Substitutions in an antibody Fv against an ArnR1-like domain

The target is the ArnR1-like winged helix-turn-helix domain-containing protein from Candidatus Lokiarchaeota archaeon Loki_b32.

Target sequence: MDLERLQESVERIKGIIKYICSHLRFSASEIEDNCKIARTTVNRYLKIWCNEKYIIWRKNRDSRNNSAYKEYEVTEKGLVIFSNFLSAVISI

Starting Fv, with each chain numbered sequentially: VH: QVQLVQSGAEVKKPGASVKVSCKASGYSLVIGYINWVRQAPGQGLEWMGLIDLEDGETNYAQKLQGRVTMTTDTSTSTAYMELRSLRSDDTAVYYCAREFPGHGMIYWGQGTLVTVSS VL: DIQMTQSPSSLSASVGDRVTITCKASQNIGTDLGWYQQKPGKAPKRLIYSASSLASGVPSRFSGSGSGTEFTLTISNLQPEDFATYYCQQSYSGRLTFGQGTKLEIK

Modelled complex:
């Protein structure tokens, strides 16, 4: 395994987790824009975390173009897991 | 299971200081806030202040500014609240509470009774 | 600081009743409002966050509503274990404030 690539992946995940734990509600586009991570990568993490029940979502509409999008929120389970993850990676 | 465990009850004389600890177990103190809330006998909840766990920045209730200090020790997952120049009307149960932005105060400590008597 | 005013200060109701508690903010706080339950000798417990979101493990007979300056907590089908004091709390400003509390007594 390439340690530099692993470290870059950890920093990406850390950045997303800090963002979503600091905002009650968020979208894939907000993560993409604020964390500077490609939408396809963001959607992959969001799918995994939904499956684990770390996050949940509801349907919402963009008032500018009336299109539907997913609005996410971190669950209580997610807050615990993400906090412990951040503690582990900060100490490395 | 997530718990905030506070230090034991204290009896103090007017003019002294008290430092209450709040230790997290099963849960890391690296993001969000620790709030301190007190409740005098028979009274409502009074917010005292908070500390941001990421950067250590504090925000205190106006009436307590200058008398209160809130700190954390991330290596022990413990938050501290120190109240100085104690008066009899500082007699209360003191709570710590873990807050995440937008989620409110999710986890509460069991409370610490501080009695200030002459 | 943002003042939070609850009404009523106390009320009595019977098991099975529907009760409503209101909380008014001295300025617009959006939806940055929580509701907490406290039983004698115990720490407060979170019921509602973000004005209307139900906390995990809280029965669905509890609901919150409102935005801006006026908020309500509704308890439907009141149960004996709902005897407690209820507090609203704003988190809009950097200095949080609680309402004065509402004591709910069960007849």
């Amino acid at each position: 395994m390439d340690l530099e690539r692993l470290q870059e992946s950890v920093e990406r995940i850390k950045g997303i987790i800090k963002y979503i734990c600091s905002h009650l509600r968020f979208s894939a586009s907000e993560i993409e824009d604020n964390c500077k991570i490609a939408r396809t990568t963001v959607n992959r993490y969001l799918k995994i975390w939904c499956n684990e029940k770390y996050i949940i979502w509801r349907k919402n509409r963009d008032s500018r173009n009336n299109s539907a999008y997913k609005e996410y929120e971190v669950t209580e389970k997610g807050l615990v897991i993400f906090s412990n993850f951040l503690s582990a990676v900060i100490s490395i | 299971q997530v718990q905030l465990v506070q230090s034991g009850a204290e009896v103090k004389k007017p003019g002294a200081s008290v430092k209450v600890s709040c230790k997290a177990s099963g849960y890391s103190l690296v993001i969000g806030y620790i709030n301190w809330v007190r409740q005098a006998p028979g009274q409502g909840l009074e917010w005292m202040g908070l500390i941001d766990l990421e950067d250590g920045e504090t925000n205190y209730a106006q009436k307590l500014q200058g008398r209160v200090t809130m700190t954390t020790d991330t290596s022990t997952s413990t938050a501290y609240m120190e109240l100085r120049s104690l008066r009899s009307d500082d007699t209360a149960v003191y709570y710590c509470a873990r807050e995440f932005p937008g989620h409110g105060m999710i986890y509460w400590g069991q409370g610490t009774l501080v009695t200030v008597s002459s | 600081d943002i003042q939070m005013t609850q009404s009523p200060s106390s009320l009595s109701a019977s098991v099975g009743d529907r009760v409503t508690i209101t909380c008014k903010a001295s300025q617009n706080i959006g939806t940055d409002l929580g509701w907490y339950q406290q039983k004698p000798g115990k720490a407060p417990k979170r019921l509602i966050y973000s004005a209307s979101s139900l906390a995990s493990g809280v029965p669905s007979r509890f609901s919150g509503s409102g935005s801006g300056t006026e908020f309500t907590l509704t308890i439907s089908n009141l149960q004996p274990e709902d005897f407690a004091t209820y507090y609203c709390q704003q988190s809009y400003s950097g200095r949080l404030t609680f309402g004065q509390g509402t004591k709910l007594e069960i007849k």

All structures and binding outcomes here are computed, and none has been tested experimentally.

The first variant is heavy-chain I31D + G102M. Ile31 rests against target Cys21, Ser83 and Leu86, while Gly102 grazes target Leu24. This is probably a much worse binder. No reliable pose emerges. Burying a carboxylate and crowding the glycine's space could each be costly.

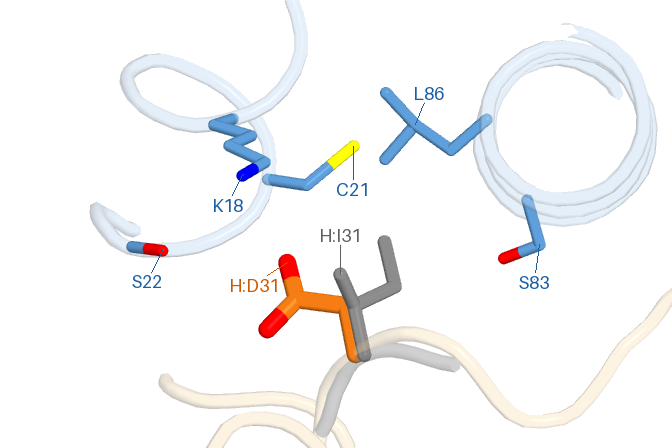
Heavy-chain I31D laid onto the earlier pose near target Cys21, Ser83 and Leu86, with the old side chain gray, the new one orange and target residues blue. Throughout, dashed lines are the polar contacts of just the one model drawn; only those that persist from model to model count as bonds in the text.

In heavy-chain S28I + I106A, Ser28 starts with hydrogen bonds to target Asn84 and Ser87, and Ile106 lies against target Glu76. The variant is predicted to bind far worse. Its placement is uncertain, so lost polar contacts and lost packing cannot be told apart.

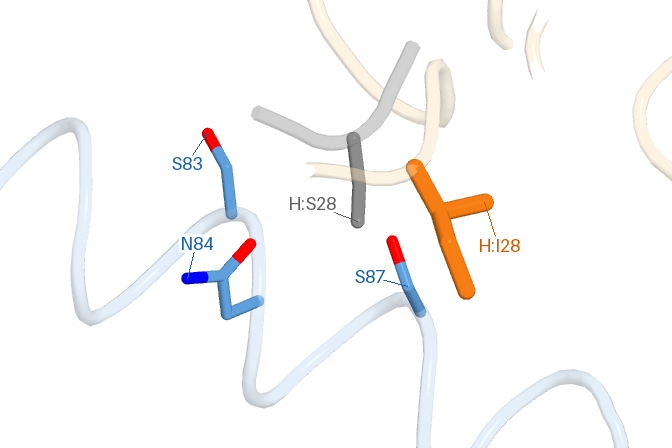
Heavy-chain S28I with target Ser83, Asn84 and Ser87.

Heavy-chain S28L + light-chain S56K replaces the same hydrogen-bonding serine and another that skims target Glu76. Predicted binding is essentially unaffected, and the starting design remains the current lead. Leu28 meets target Ser87 and Lys56 meets target Glu76, each through packing and a backbone hydrogen bond. Losses, including the light-chain Ser50 bond to target Arg25, may offset these gains.

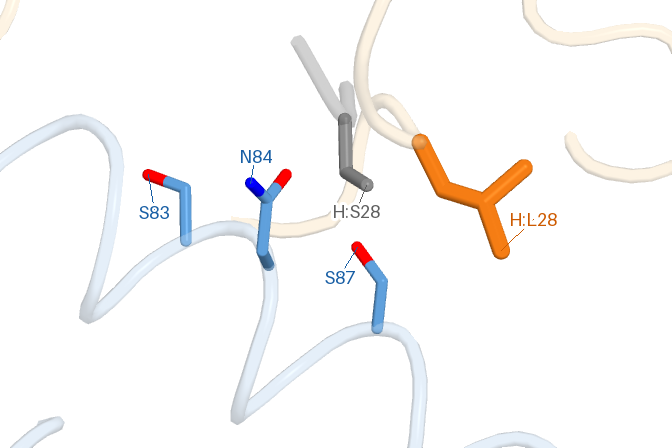
Heavy-chain S28L with target Ser83, Asn84 and Ser87.

Next is heavy-chain L53V + H103R. Leu53 has no steady target contact, whereas His103 nestles against target Leu24, Glu73 and Leu79. The pair loosens predicted binding. No dependable pose results, though a flexible arginine may suit this largely nonpolar site less well than a compact ring.

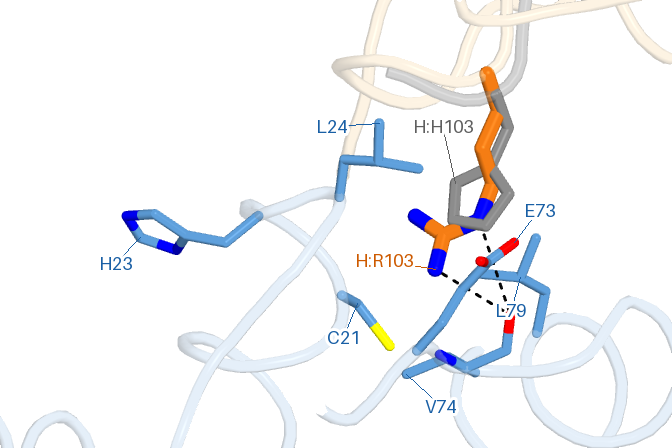
Heavy-chain H103R with target Leu24, Glu73 and Leu79.

Heavy-chain S28R + I31D alters the serine bonded to target Asn84 and Ser87 and the isoleucine against target Cys21, Ser83 and Leu86. The modelled interaction suffers badly, and the pose is unresolved. Both variants containing Asp31 fare poorly, suggesting that charge is unwelcome there, although neither isolates it.

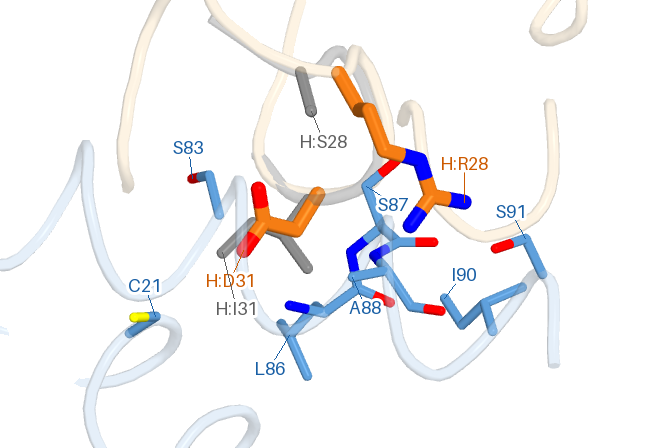
Heavy-chain I31D + S28R laid onto the earlier pose near target Cys21, Ser83, Leu86 and Ser87.

Consider heavy-chain I31F, which changes that isoleucine alone. Predicted affinity is neither raised nor lowered, so it is not kept. Phe31 retains target Cys21 and trades Ser83 and Leu86 for Ser22. The site apparently accepts a larger hydrophobic group without rewarding it.

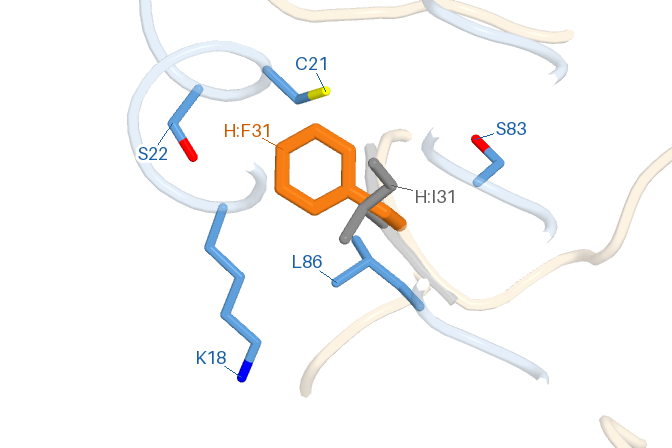
Heavy-chain I31F with target Cys21, Ser22, Ser83 and Leu86.

In heavy-chain F100W + light-chain S50D, Phe100 begins against target Leu79, and Ser50 hydrogen-bonds to target Arg25. This is probably a better binder, and it becomes the current lead. Trp100 keeps Leu79 and adds a hydrogen bond to target Ser83, which its indole NH permits. Asp50 forms a salt bridge with Arg25 and touches target Leu24. Either could explain the gain. Heavy-chain Gly26 and Tyr107 also engage target Asn84 and Val80, respectively.

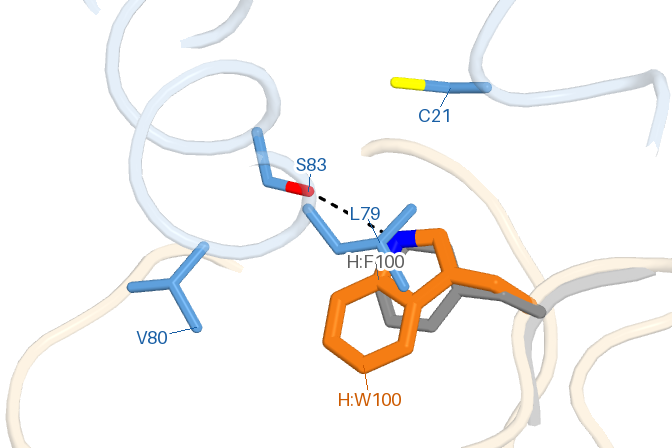
Heavy-chain F100W with target Leu79, Val80 and Ser83.

Heavy-chain G102K puts a long side chain where glycine only brushes target Leu24. The variant is expected to bind much worse. Lys102 does lie against Leu24, but that contact may come at the price of crowding or a strained loop.

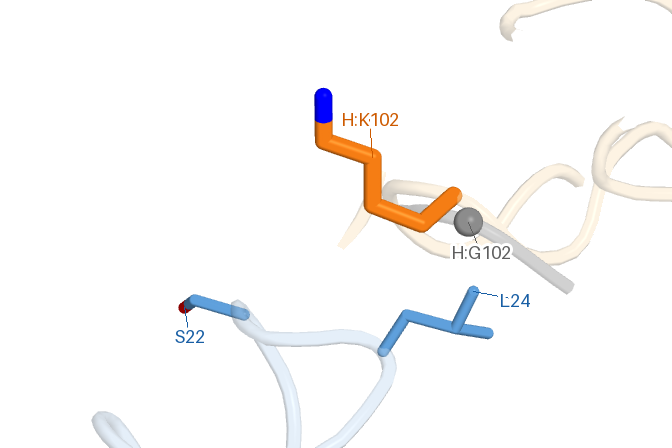
Heavy-chain G102K with target Ser22 and Leu24.

Heavy-chain G102V gives the same glycine a smaller, nonpolar replacement. Predicted binding is far worse, with no convincing pose. Since both lysine and valine are costly, the position probably needs glycine's small size or backbone freedom.

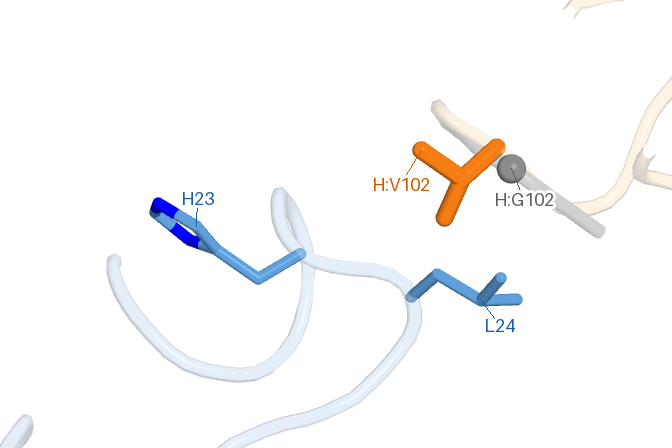
Heavy-chain G102V with target His23 and Leu24.

Heavy-chain S28A + P101R follows. Ser28 now bonds to target Ser87 and, through its backbone, to target Asn84, while Pro101 touches target Ser22. The pair tightens predicted binding and becomes the current lead. Ala28 keeps the backbone bond and Arg101 keeps the Ser22 contact. The serine hydroxyl seems dispensable, but the contacts do not explain the gain.

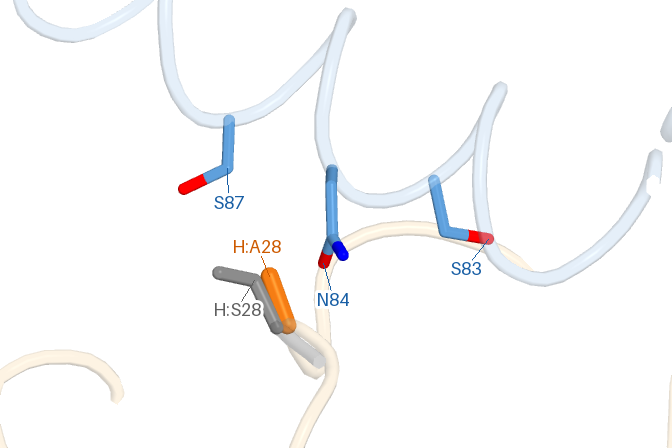
Heavy-chain S28A with target Ser83, Asn84 and Ser87.

Heavy-chain R101P + light-chain D50S reverts the arginine beside target Ser22 and the aspartate paired with target Arg25. The computed interaction suffers. Pro101 still touches Ser22, but Ser50 offers Arg25 only a hydrogen bond and loses target Leu24. The missing salt bridge is a plausible cause, though the proline may contribute.

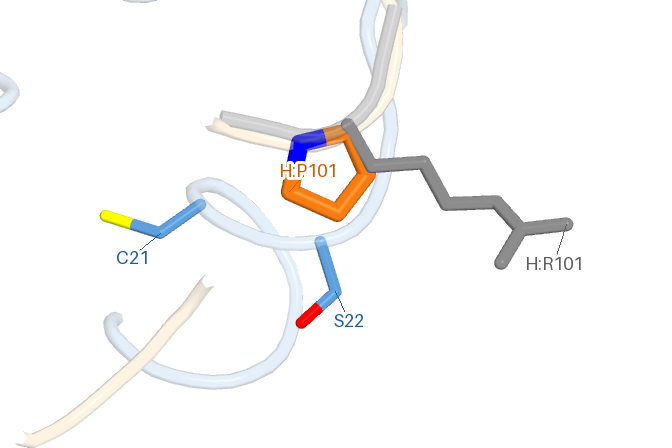
Heavy-chain R101P with target Cys21 and Ser22.

Consider heavy-chain V30P + Y107W. Val30 lies along target Ser83, Leu86 and Ser87, and Tyr107 covers target Val80. Predicted affinity is sharply lowered. Trp107 keeps Val80, but Pro30 loses Ser87. The hydrogen bonds from heavy-chain Gly26 to target Asn84 and heavy-chain Trp100 to target Ser83 also vanish, suggesting that proline's rigidity or tryptophan's bulk shifts the loops.

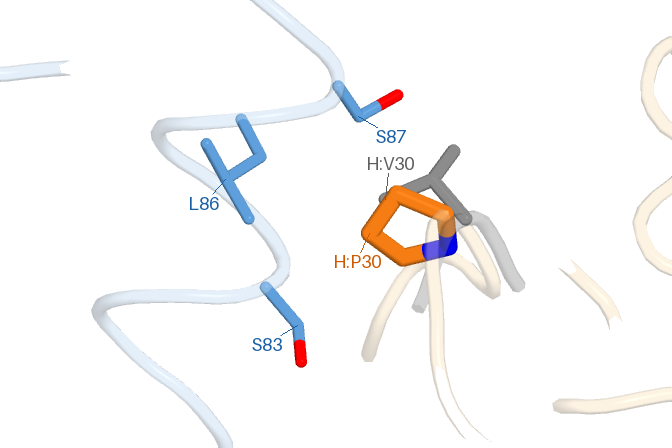
Heavy-chain V30P with target Ser83, Leu86 and Ser87.

Heavy-chain Y27L replaces a tyrosine that now only skims target Val80 and Asn84. This is probably a better binder, and it becomes the current lead. Leu27 settles against Val80, where a compact aliphatic group seems to fit the helix surface better than the larger ring.

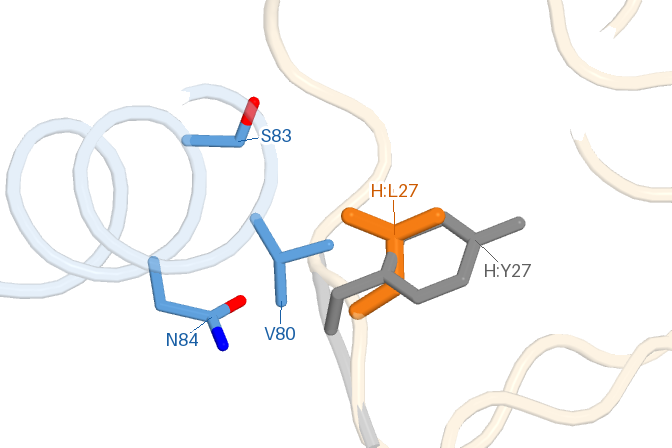
Heavy-chain Y27L with target Val80, Ser83 and Asn84.

In heavy-chain I31V + R98G, Ile31 starts against target Lys18, Cys21, Ser83 and Leu86, and Arg98 lightly touches Ser83. The variant is predicted to bind worse. Val31 no longer reaches Lys18, Gly98 makes no steady contact, and heavy-chain Trp100 loses its bond to Ser83. Shorter reach or weakened support for the CDR-H3 loop could be responsible.

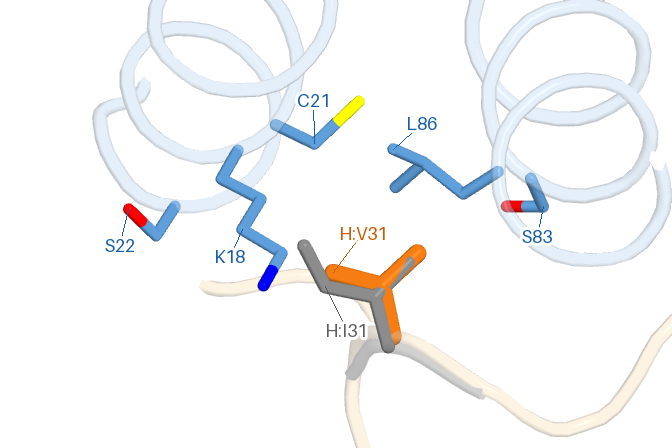
Heavy-chain I31V with target Lys18, Cys21, Ser83 and Leu86.

Next is heavy-chain E54R + light-chain Y49A. Glu54 now just grazes target Lys18, while Tyr49 lies against target Leu24 and Glu73 and hydrogen-bonds to the latter. Modelled binding is much worse. Ala49 loses these contacts, and Arg54 merely brushes target Ser22. Removing the tyrosine looks costly, although a positive charge near Lys18 may also hurt.

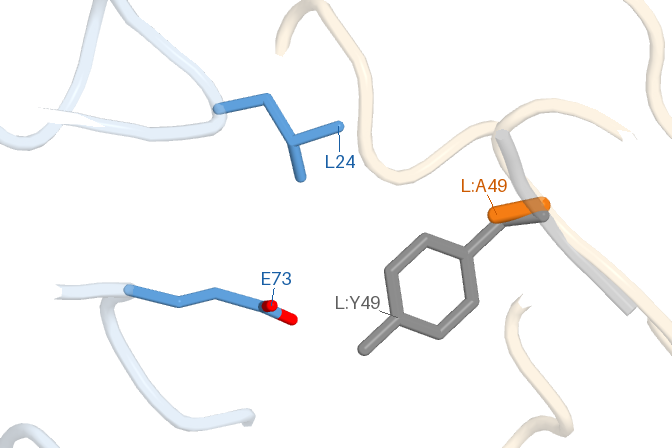
Light-chain Y49A with target Leu24 and Glu73.

Heavy-chain W100L + Y107K replaces the tryptophan at target Leu79 and Ser83 and the tyrosine on target Val80. The pair greatly loosens predicted binding, leaving no trustworthy pose. Leucine cannot supply the indole's hydrogen bond, and lysine brings charge to a nonpolar patch, so both may matter.

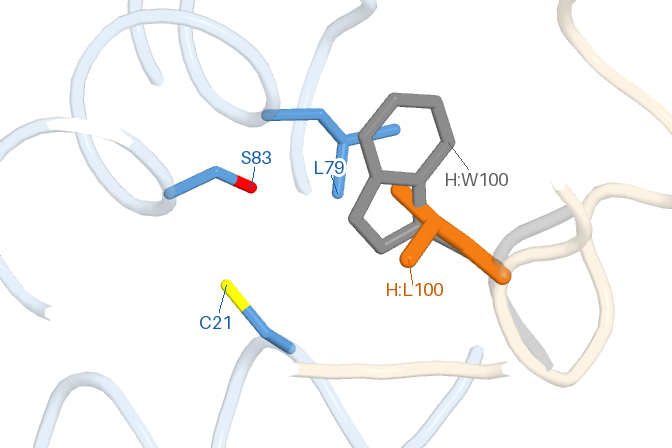
Heavy-chain W100L with target Cys21, Leu79 and Ser83.

Heavy-chain H103R + light-chain D50S changes the histidine against target Leu24, Glu73 and Leu79 and the aspartate bridging to target Arg25. The predicted interaction suffers. Arg103 keeps both leucines and bonds to the backbone of target His23, but loses Glu73. Ser50 scarcely reaches Leu24 or Arg25. Each substitution has appeared in another weaker pair, so the cause remains ambiguous.

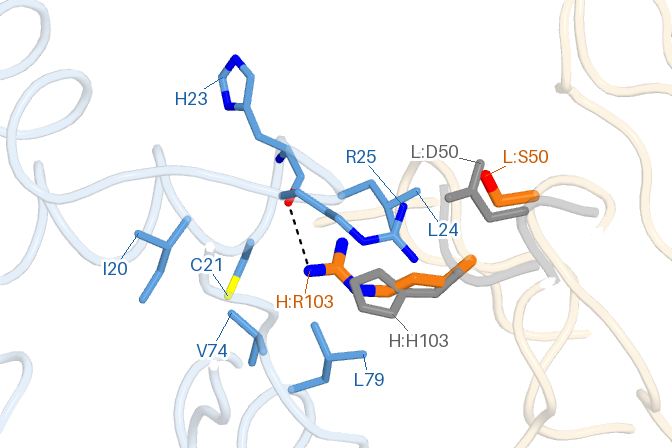
Heavy-chain H103R + light-chain D50S with target His23, Leu24, Arg25 and Leu79.

Consider heavy-chain R101L, at an arginine now only lightly touching target Ser22 and Leu24. Predicted affinity is lowered. Leu101 makes the same faint contacts, so they do not explain the result. An exposed position may simply favor a polar side chain.

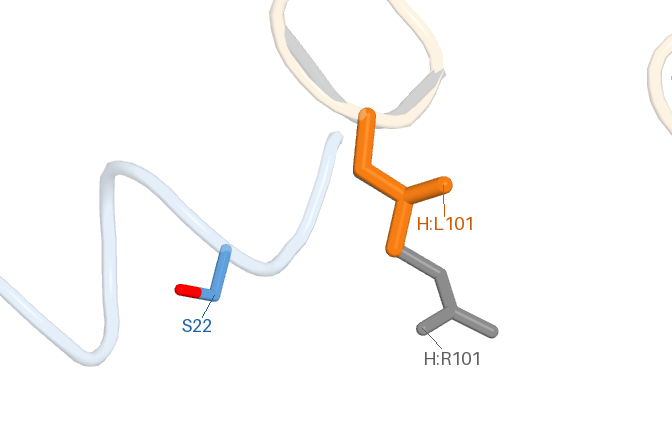
Heavy-chain R101L with target Ser22.

The best design overall carries heavy-chain Y27L + S28A + F100W + P101R and light-chain S50D. It has a confidently modelled interface and is predicted to bind far better than the starting design.

Final sequence: VH: QVQLVQSGAEVKKPGASVKVSCKASGLALVIGYINWVRQAPGQGLEWMGLIDLEDGETNYAQKLQGRVTMTTDTSTSTAYMELRSLRSDDTAVYYCAREWRGHGMIYWGQGTLVTVSS VL: DIQMTQSPSSLSASVGDRVTITCKASQNIGTDLGWYQQKPGKAPKRLIYDASSLASGVPSRFSGSGSGTEFTLTISNLQPEDFATYYCQQSYSGRLTFGQGTKLEIK

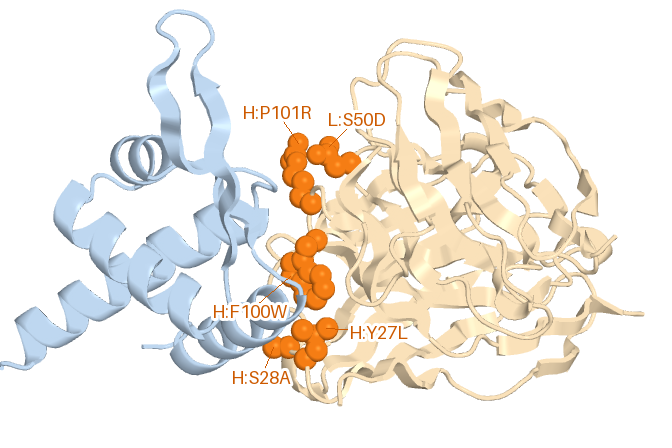
The final complex, with the target pale blue, the binder pale orange and side chains that differ from the start as orange spheres.

The predictions favor hydrophobic cover along the target helix from Glu76 to Ile90. Heavy-chain Leu27 and Tyr107 meet target Val80, heavy-chain Val30 and Ile31 meet target Leu86, and heavy-chain Ile106 meets target Glu76. Heavy-chain Trp100 combines a ring against target Leu79 with a hydrogen bond to target Ser83. Target Asn84 bonds to the backbone of heavy-chain Gly26 and Ala28, so a polar side chain at 28 appears unnecessary.

Around target Leu24 and Glu73, the favored designs keep the rings of heavy-chain His103 and light-chain Tyr49. Complementary charges complete the interface, with light-chain Asp50 opposite target Arg25 and light-chain Arg46 opposite target Glu76.

The clearest things to avoid are a side chain in place of heavy-chain Gly102 and leucine in place of heavy-chain Arg101. On the weaker evidence of paired substitutions, the predictions also disfavor proline at heavy-chain 30, charge at heavy-chain 31 or 107, arginine at heavy-chain 103, and loss of heavy-chain Trp100 or light-chain Tyr49 or Asp50.